Scientist: The target is a DUF3717 domain-containing protein: MNQPDSSAPVPPDAVSIAEIEAAINVWRNRSPAPTGPDELLVLCAEARVLADVYGVMIVSCSTSVPRSSLTATQAAALLGART

The starting nanobody, numbered sequentially, is: EVQLVESGGRLVRTGGSLRLSCAASGSTSNLDAMGWFRQAPGKEREVVALILWKLDEPWHADFVKGRFTISRDNAKNTVYLQMNSLKPEDTAVYYCAANDISRKKRYWGQGTQVTVSS

Colleague: All structures and binding effects here are computed predictions, not measurements.

Scientist: In the binder's CDR2, L55 rests against target I24 and Y54, with a backbone hydrogen bond to R28. Does L55Q favour or disfavour binding?

Colleague: It is predicted to disfavour binding, so leucine stays. No reliable pose emerges; a polar amide probably suits that greasy patch poorly.

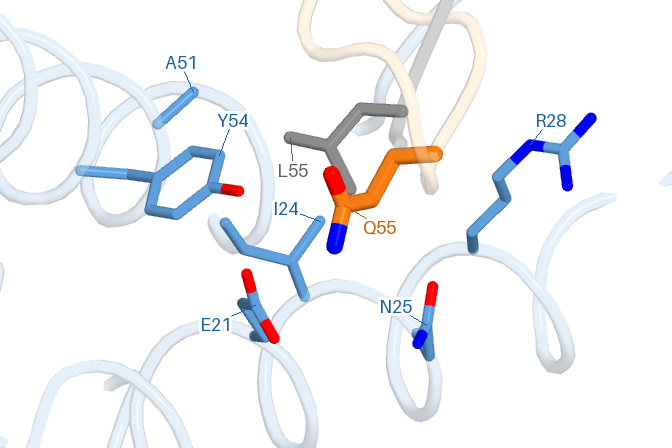
L55Q, old side chain gray and new orange, with target I24, R28 and Y54 in blue. The close-ups each come from a single predicted structure, whose polar contacts are dashed; the text counts only contacts that most of the models share.

Scientist: Binder K54 forms a salt bridge with target E21, while N99 in CDR3 touches target I58 and hydrogen-bonds to its backbone. How does K54R/N99I affect recognition?

Colleague: Predicted recognition improves, making this the current lead. R54 keeps the bridge and adds a hydrogen bond to target Y54; I99 loses the backbone bond but offers I58 a nonpolar partner. Either mutation could be responsible.

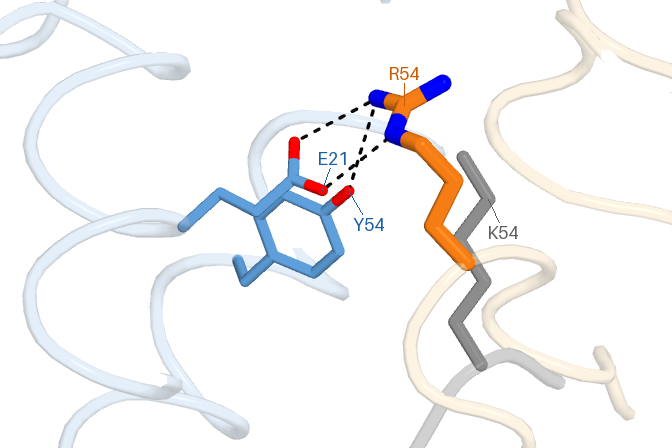
K54R with target E21 and Y54.

Scientist: Back at the leucine beside target I24 and Y54, is L55F tighter or looser than the current lead?

Colleague: Neither; modelled affinity is similar, and leucine stays. The ring lies against target E21, I24, R28 and Y54, suggesting another hydrophobic residue can serve here.

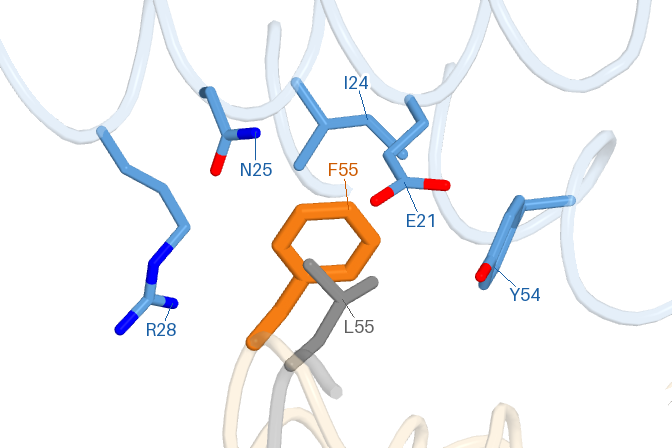
L55F with target E21, I24, R28 and Y54.

Scientist: L55D/I101W changes that leucine and a CDR3 isoleucine touching target I58 and C61. Will it engage more strongly?

Colleague: No, far less strongly in the prediction, with no dependable pose. Burying a charge or crowding in tryptophan could each be costly.

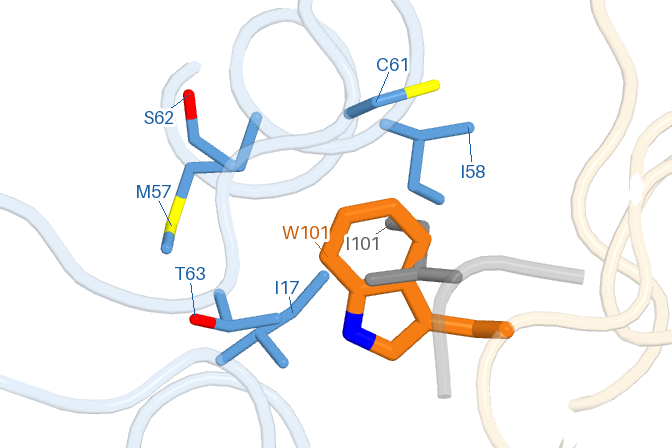
I101W overlaid on the earlier pose, with target I58 and C61.

Scientist: Binder L52 in CDR2 contacts only target Y54. Does L52F favour binding?

Colleague: It does in the model, and becomes the current lead. F52 reaches target A51, Y54, G55 and I58; its ring plausibly fills space that glycine leaves on the helix. Binder F37, L55 and E57 gain contacts with target V59, E21 and R28 respectively, though R54 loses its bond to target Y54 and W59 leaves target V59.

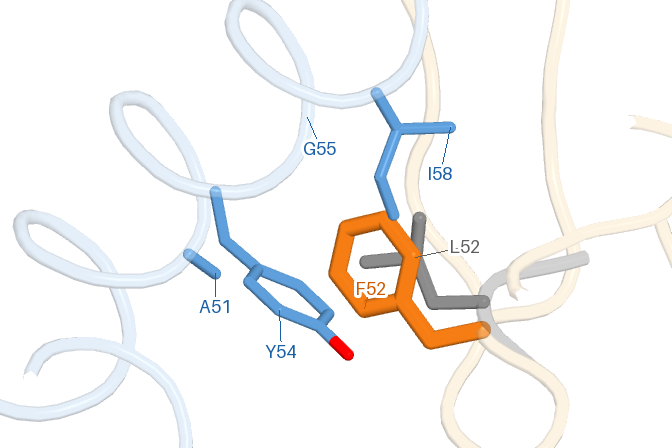
L52F with target A51, Y54, G55 and I58.

Scientist: What happens to recognition when F52M replaces that ring on the helix?

Colleague: It is predicted to suffer greatly. Methionine keeps target A51 and Y54 but loses G55 and I58. A flexible chain apparently cannot substitute for the broad, flat ring.

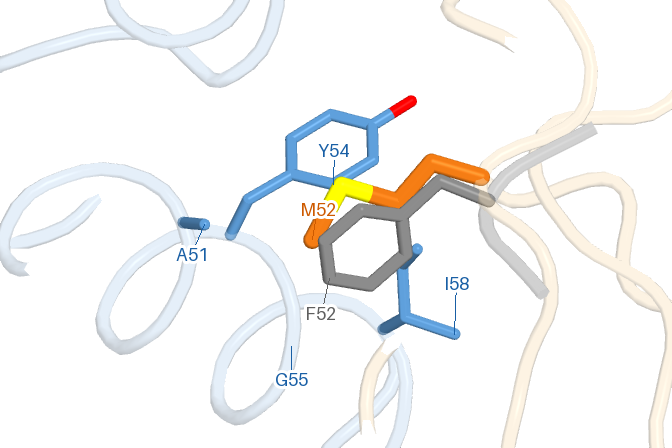
F52M with target A51, Y54, G55 and I58.

Scientist: Binder R54 pairs with target E21, and I101 meets target I58 and C61. Is R54L/I101V tighter or looser?

Colleague: Much looser, by prediction. L54 still touches E21 but cannot form a salt bridge, while V101 adds target I17. The lost charge pair is the likelier cause, though this variant alone cannot separate them.

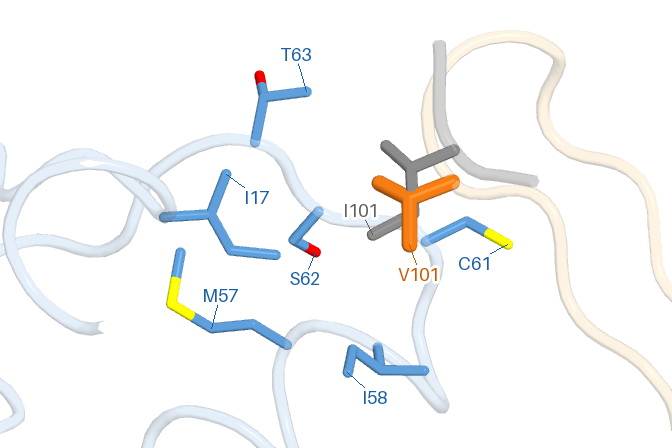
I101V with target I17, I58 and C61.

Scientist: In CDR2, L50 grazes target G55, I58 and V59, while W59 covers target A51, D52 and G55, hydrogen-bonding to D52. Will L50T/W59K strengthen engagement?

Colleague: No, expected engagement is far weaker, and the placement is uncertain. Losing tryptophan's broad surface may matter, but both mutations reduce hydrophobicity.

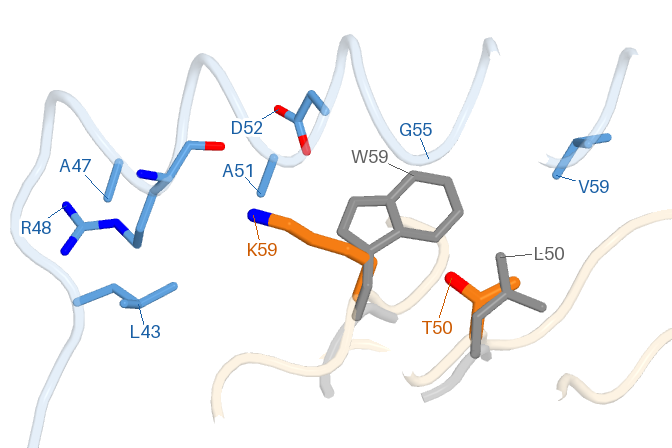
L50T/W59K overlaid on the earlier pose, with target A51, D52, G55 and V59.

Scientist: D32 in CDR1 touches target I58, and binder L55 now sits among target E21, I24, R28 and Y54. Is D32T/L55R favourable or unfavourable?

Colleague: Strongly unfavourable for predicted binding, without a convincing pose. Arginine might be repelled by target R28, although D32T could contribute.

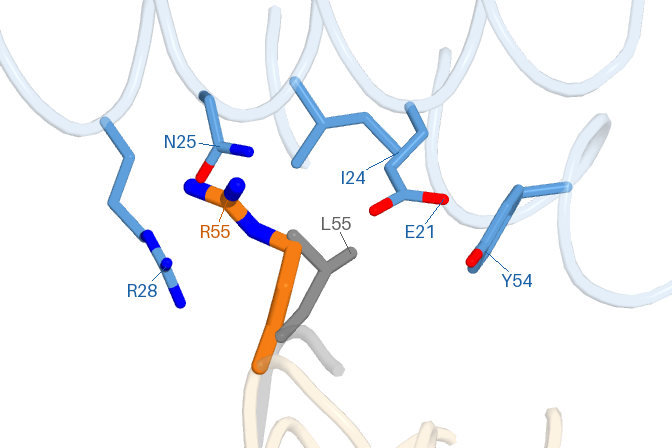
L55R overlaid on the earlier pose, with target I24, R28 and Y54.

Scientist: Help me understand recognition with F52S, which replaces the ring spanning target A51, Y54, G55 and I58.

Colleague: Modelled recognition suffers badly. Serine contacts only Y54, and its new hydrogen bond there seemingly cannot repay the lost packing.

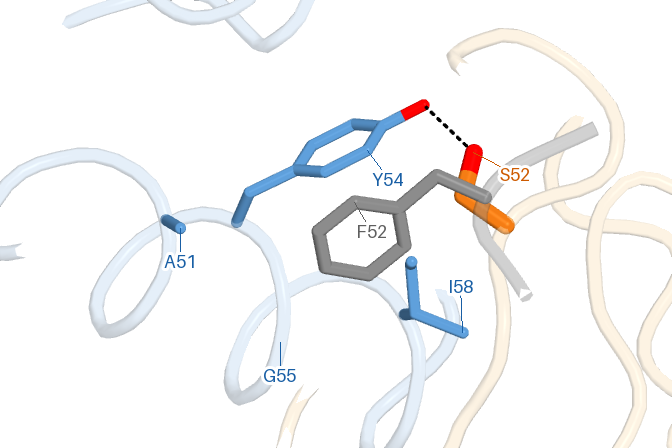
F52S with target A51, Y54, G55 and I58.

Scientist: R106 in CDR3 hydrogen-bonds to the backbone of target V59 and leans on C61. Is R106W tighter or looser?

Colleague: Far looser, as computed, with no settled pose. Rigid tryptophan probably cannot reproduce arginine's long reach to that backbone.

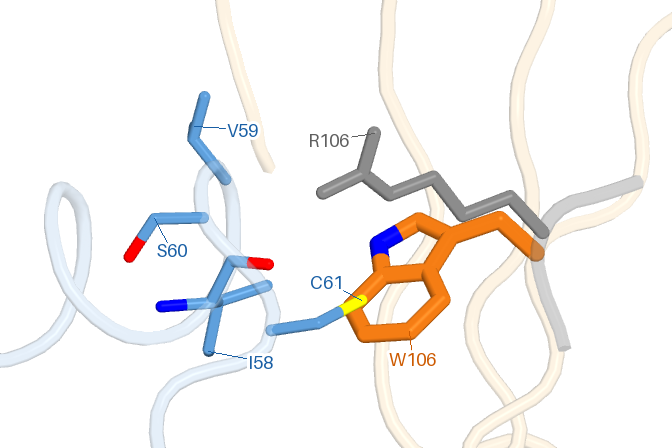
R106W overlaid on the earlier pose, with target V59 and C61.

Scientist: W59M/I101N replaces the tryptophan bonded to target D52 and the isoleucine against target I58 and C61. Will the binder hold on more strongly?

Colleague: No, it is expected to hold far less strongly. Without a trustworthy pose, I can only suspect the lost ring, the new polarity beside I58, or both.

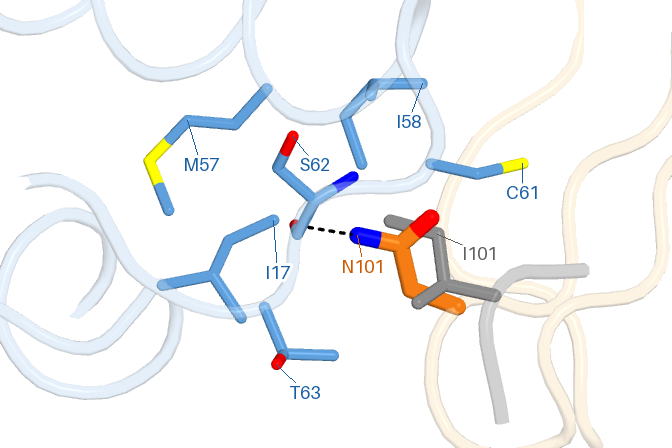
I101N with target I17, I58 and C61.

Scientist: D32I/W59Q alters that same tryptophan and the aspartate touching target I58. Does it help or hinder binding?

Colleague: It greatly hinders predicted binding. The nanobody sits differently, with I32 on target L43 and Q59 on target G55 and V59. One or both original residues may help set its orientation.

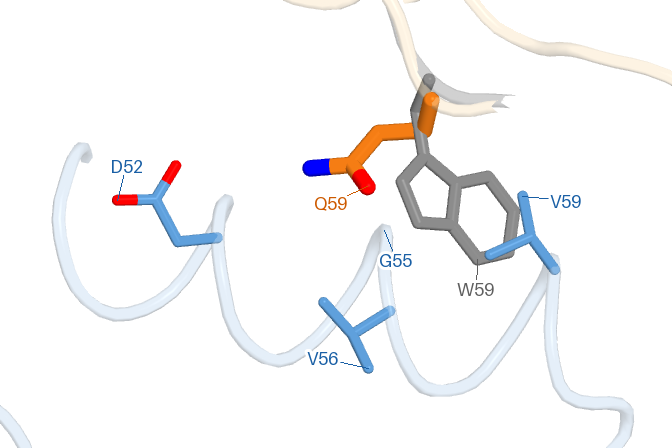
W59Q with target G55 and V59, the old binder overlaid on the new pose.

Scientist: S102 and R103 in CDR3 make no consistent target contact. What does S102W/R103M do to recognition?

Colleague: Computed recognition falls sharply, and no clear pose remains. The contacts don't explain why.

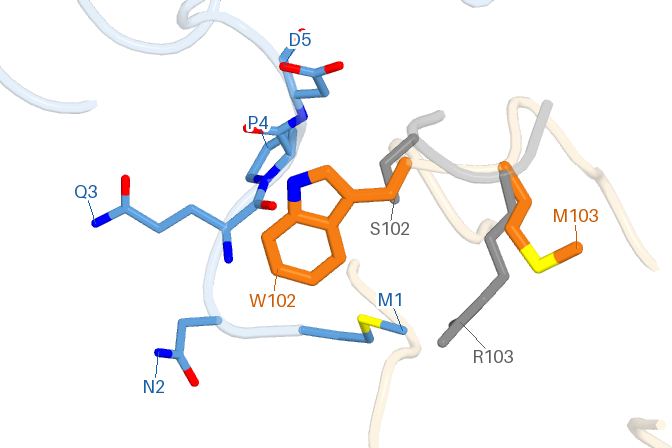
S102W/R103M overlaid on the earlier pose, with target M1 through D5.

Scientist: F52I puts a branched chain where the ring covers target A51, Y54, G55 and I58. Tighter or looser?

Colleague: Much looser in the model. I52 retains only Y54, and binder D32, F37 and L55 also lose packing. Hydrophobicity alone seems insufficient here.

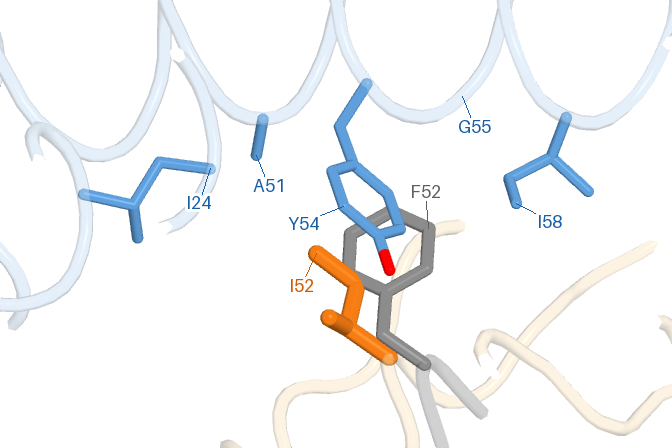
F52I with target A51, Y54, G55 and I58.

Scientist: Will I101V alone, shortening the side chain against target I58 and C61, let the binder engage more strongly?

Colleague: Yes, predicted engagement is stronger, and this becomes the current lead. Valine keeps both contacts and adds target I17, S62 and T63, perhaps because the loop settles closer, although binder D32 now approaches the like-charged target E21. This points to R54L as the problem in R54L/I101V.

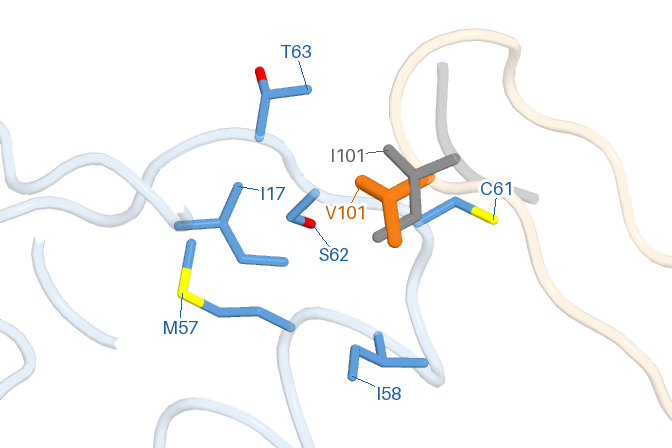
I101V with target I17, I58, C61, S62 and T63.

Scientist: Binder D32 touches target I58 near E21, while E57 in CDR2 contacts target L43 and forms a salt bridge with R28. Does D32N/E57L favour binding or disfavour it?

Colleague: Neither, by prediction, so the current lead stands. N32 removes the like-charge pairing and hydrogen-bonds to target Y54, but L57 loses the bridge and only brushes target I24 and R28. The effects may cancel or simply be small.

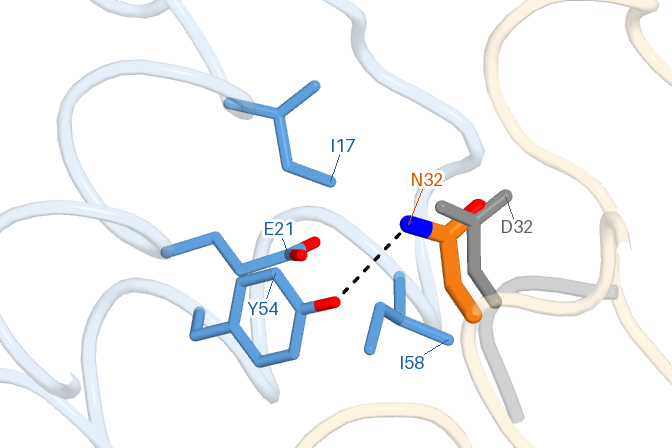
D32N with target E21, Y54 and I58.

Scientist: How does recognition respond to L55K, at the leucine nestled among target E21, I24, R28 and Y54?

Colleague: It is expected to suffer severely. Lysine keeps the backbone bond to R28 but packs only against target N25, and binder W59 loses some packing too. Charge appears poorly suited to this patch.

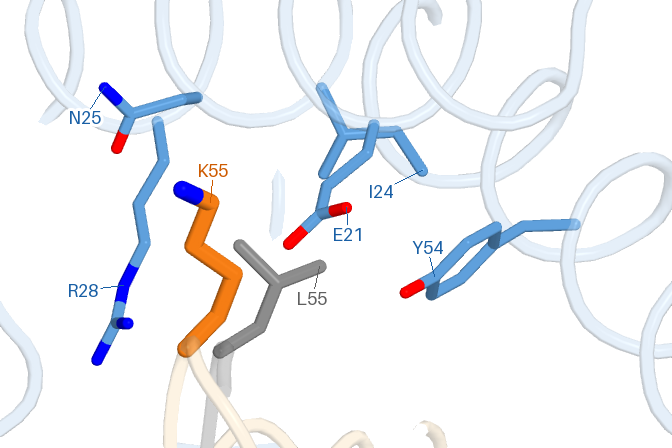
L55K with target I24, N25, R28 and Y54.

Scientist: Is E57L alone tighter or looser, replacing the glutamate that pairs with target R28 and touches L43?

Colleague: Neither; predicted affinity roughly matches the current lead, so glutamate stays. Leucine touches both residues without the salt bridge, suggesting that bridge adds little.

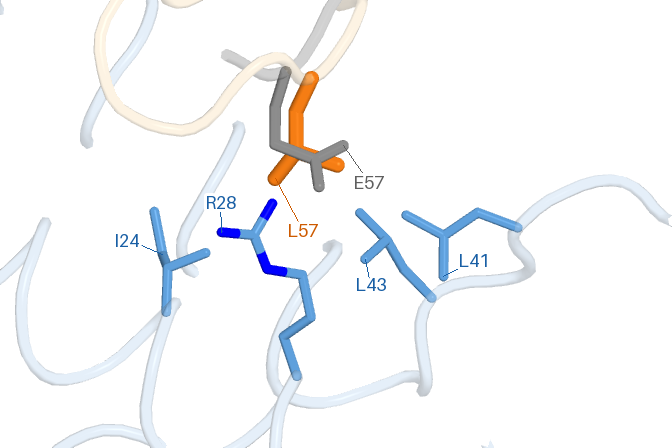
E57L with target R28 and L43.

Scientist: Which design comes out best overall?

Colleague: The one carrying L52F/K54R/N99I/I101V, predicted to bind far better than the start, with a confidently modelled interface: EVQLVESGGRLVRTGGSLRLSCAASGSTSNLDAMGWFRQAPGKEREVVALIFWRLDEPWHADFVKGRFTISRDNAKNTVYLQMNSLKPEDTAVYYCAAIDVSRKKRYWGQGTQVTVSS

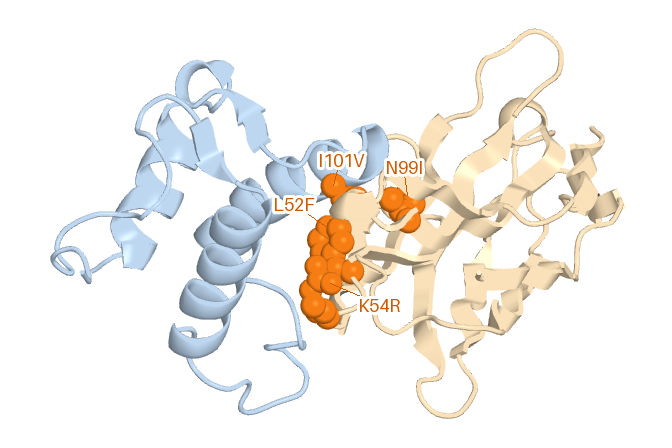
The final complex, target pale blue and binder pale orange, with mutated side chains as orange spheres.

Scientist: So what does this target want from a binder?

Colleague: The predictions favour closely fitted hydrophobic cover along the target helix from A51 to V59. On the binder, that means phenylalanine at 52, leucine or phenylalanine at 55, and compact valine at 101. They also favour a positive residue at 54 facing target E21, and R106 reaching the backbone of target V59. Binder W59 and I99 look worth keeping, though neither position is changed alone.

Binder position 57 tolerates leucine, with or without asparagine at 32. Avoid giving up the ring at 52 or putting polar or charged side chains at 55, and be wary of changing 102 and 103 together, even though they lack steady contacts.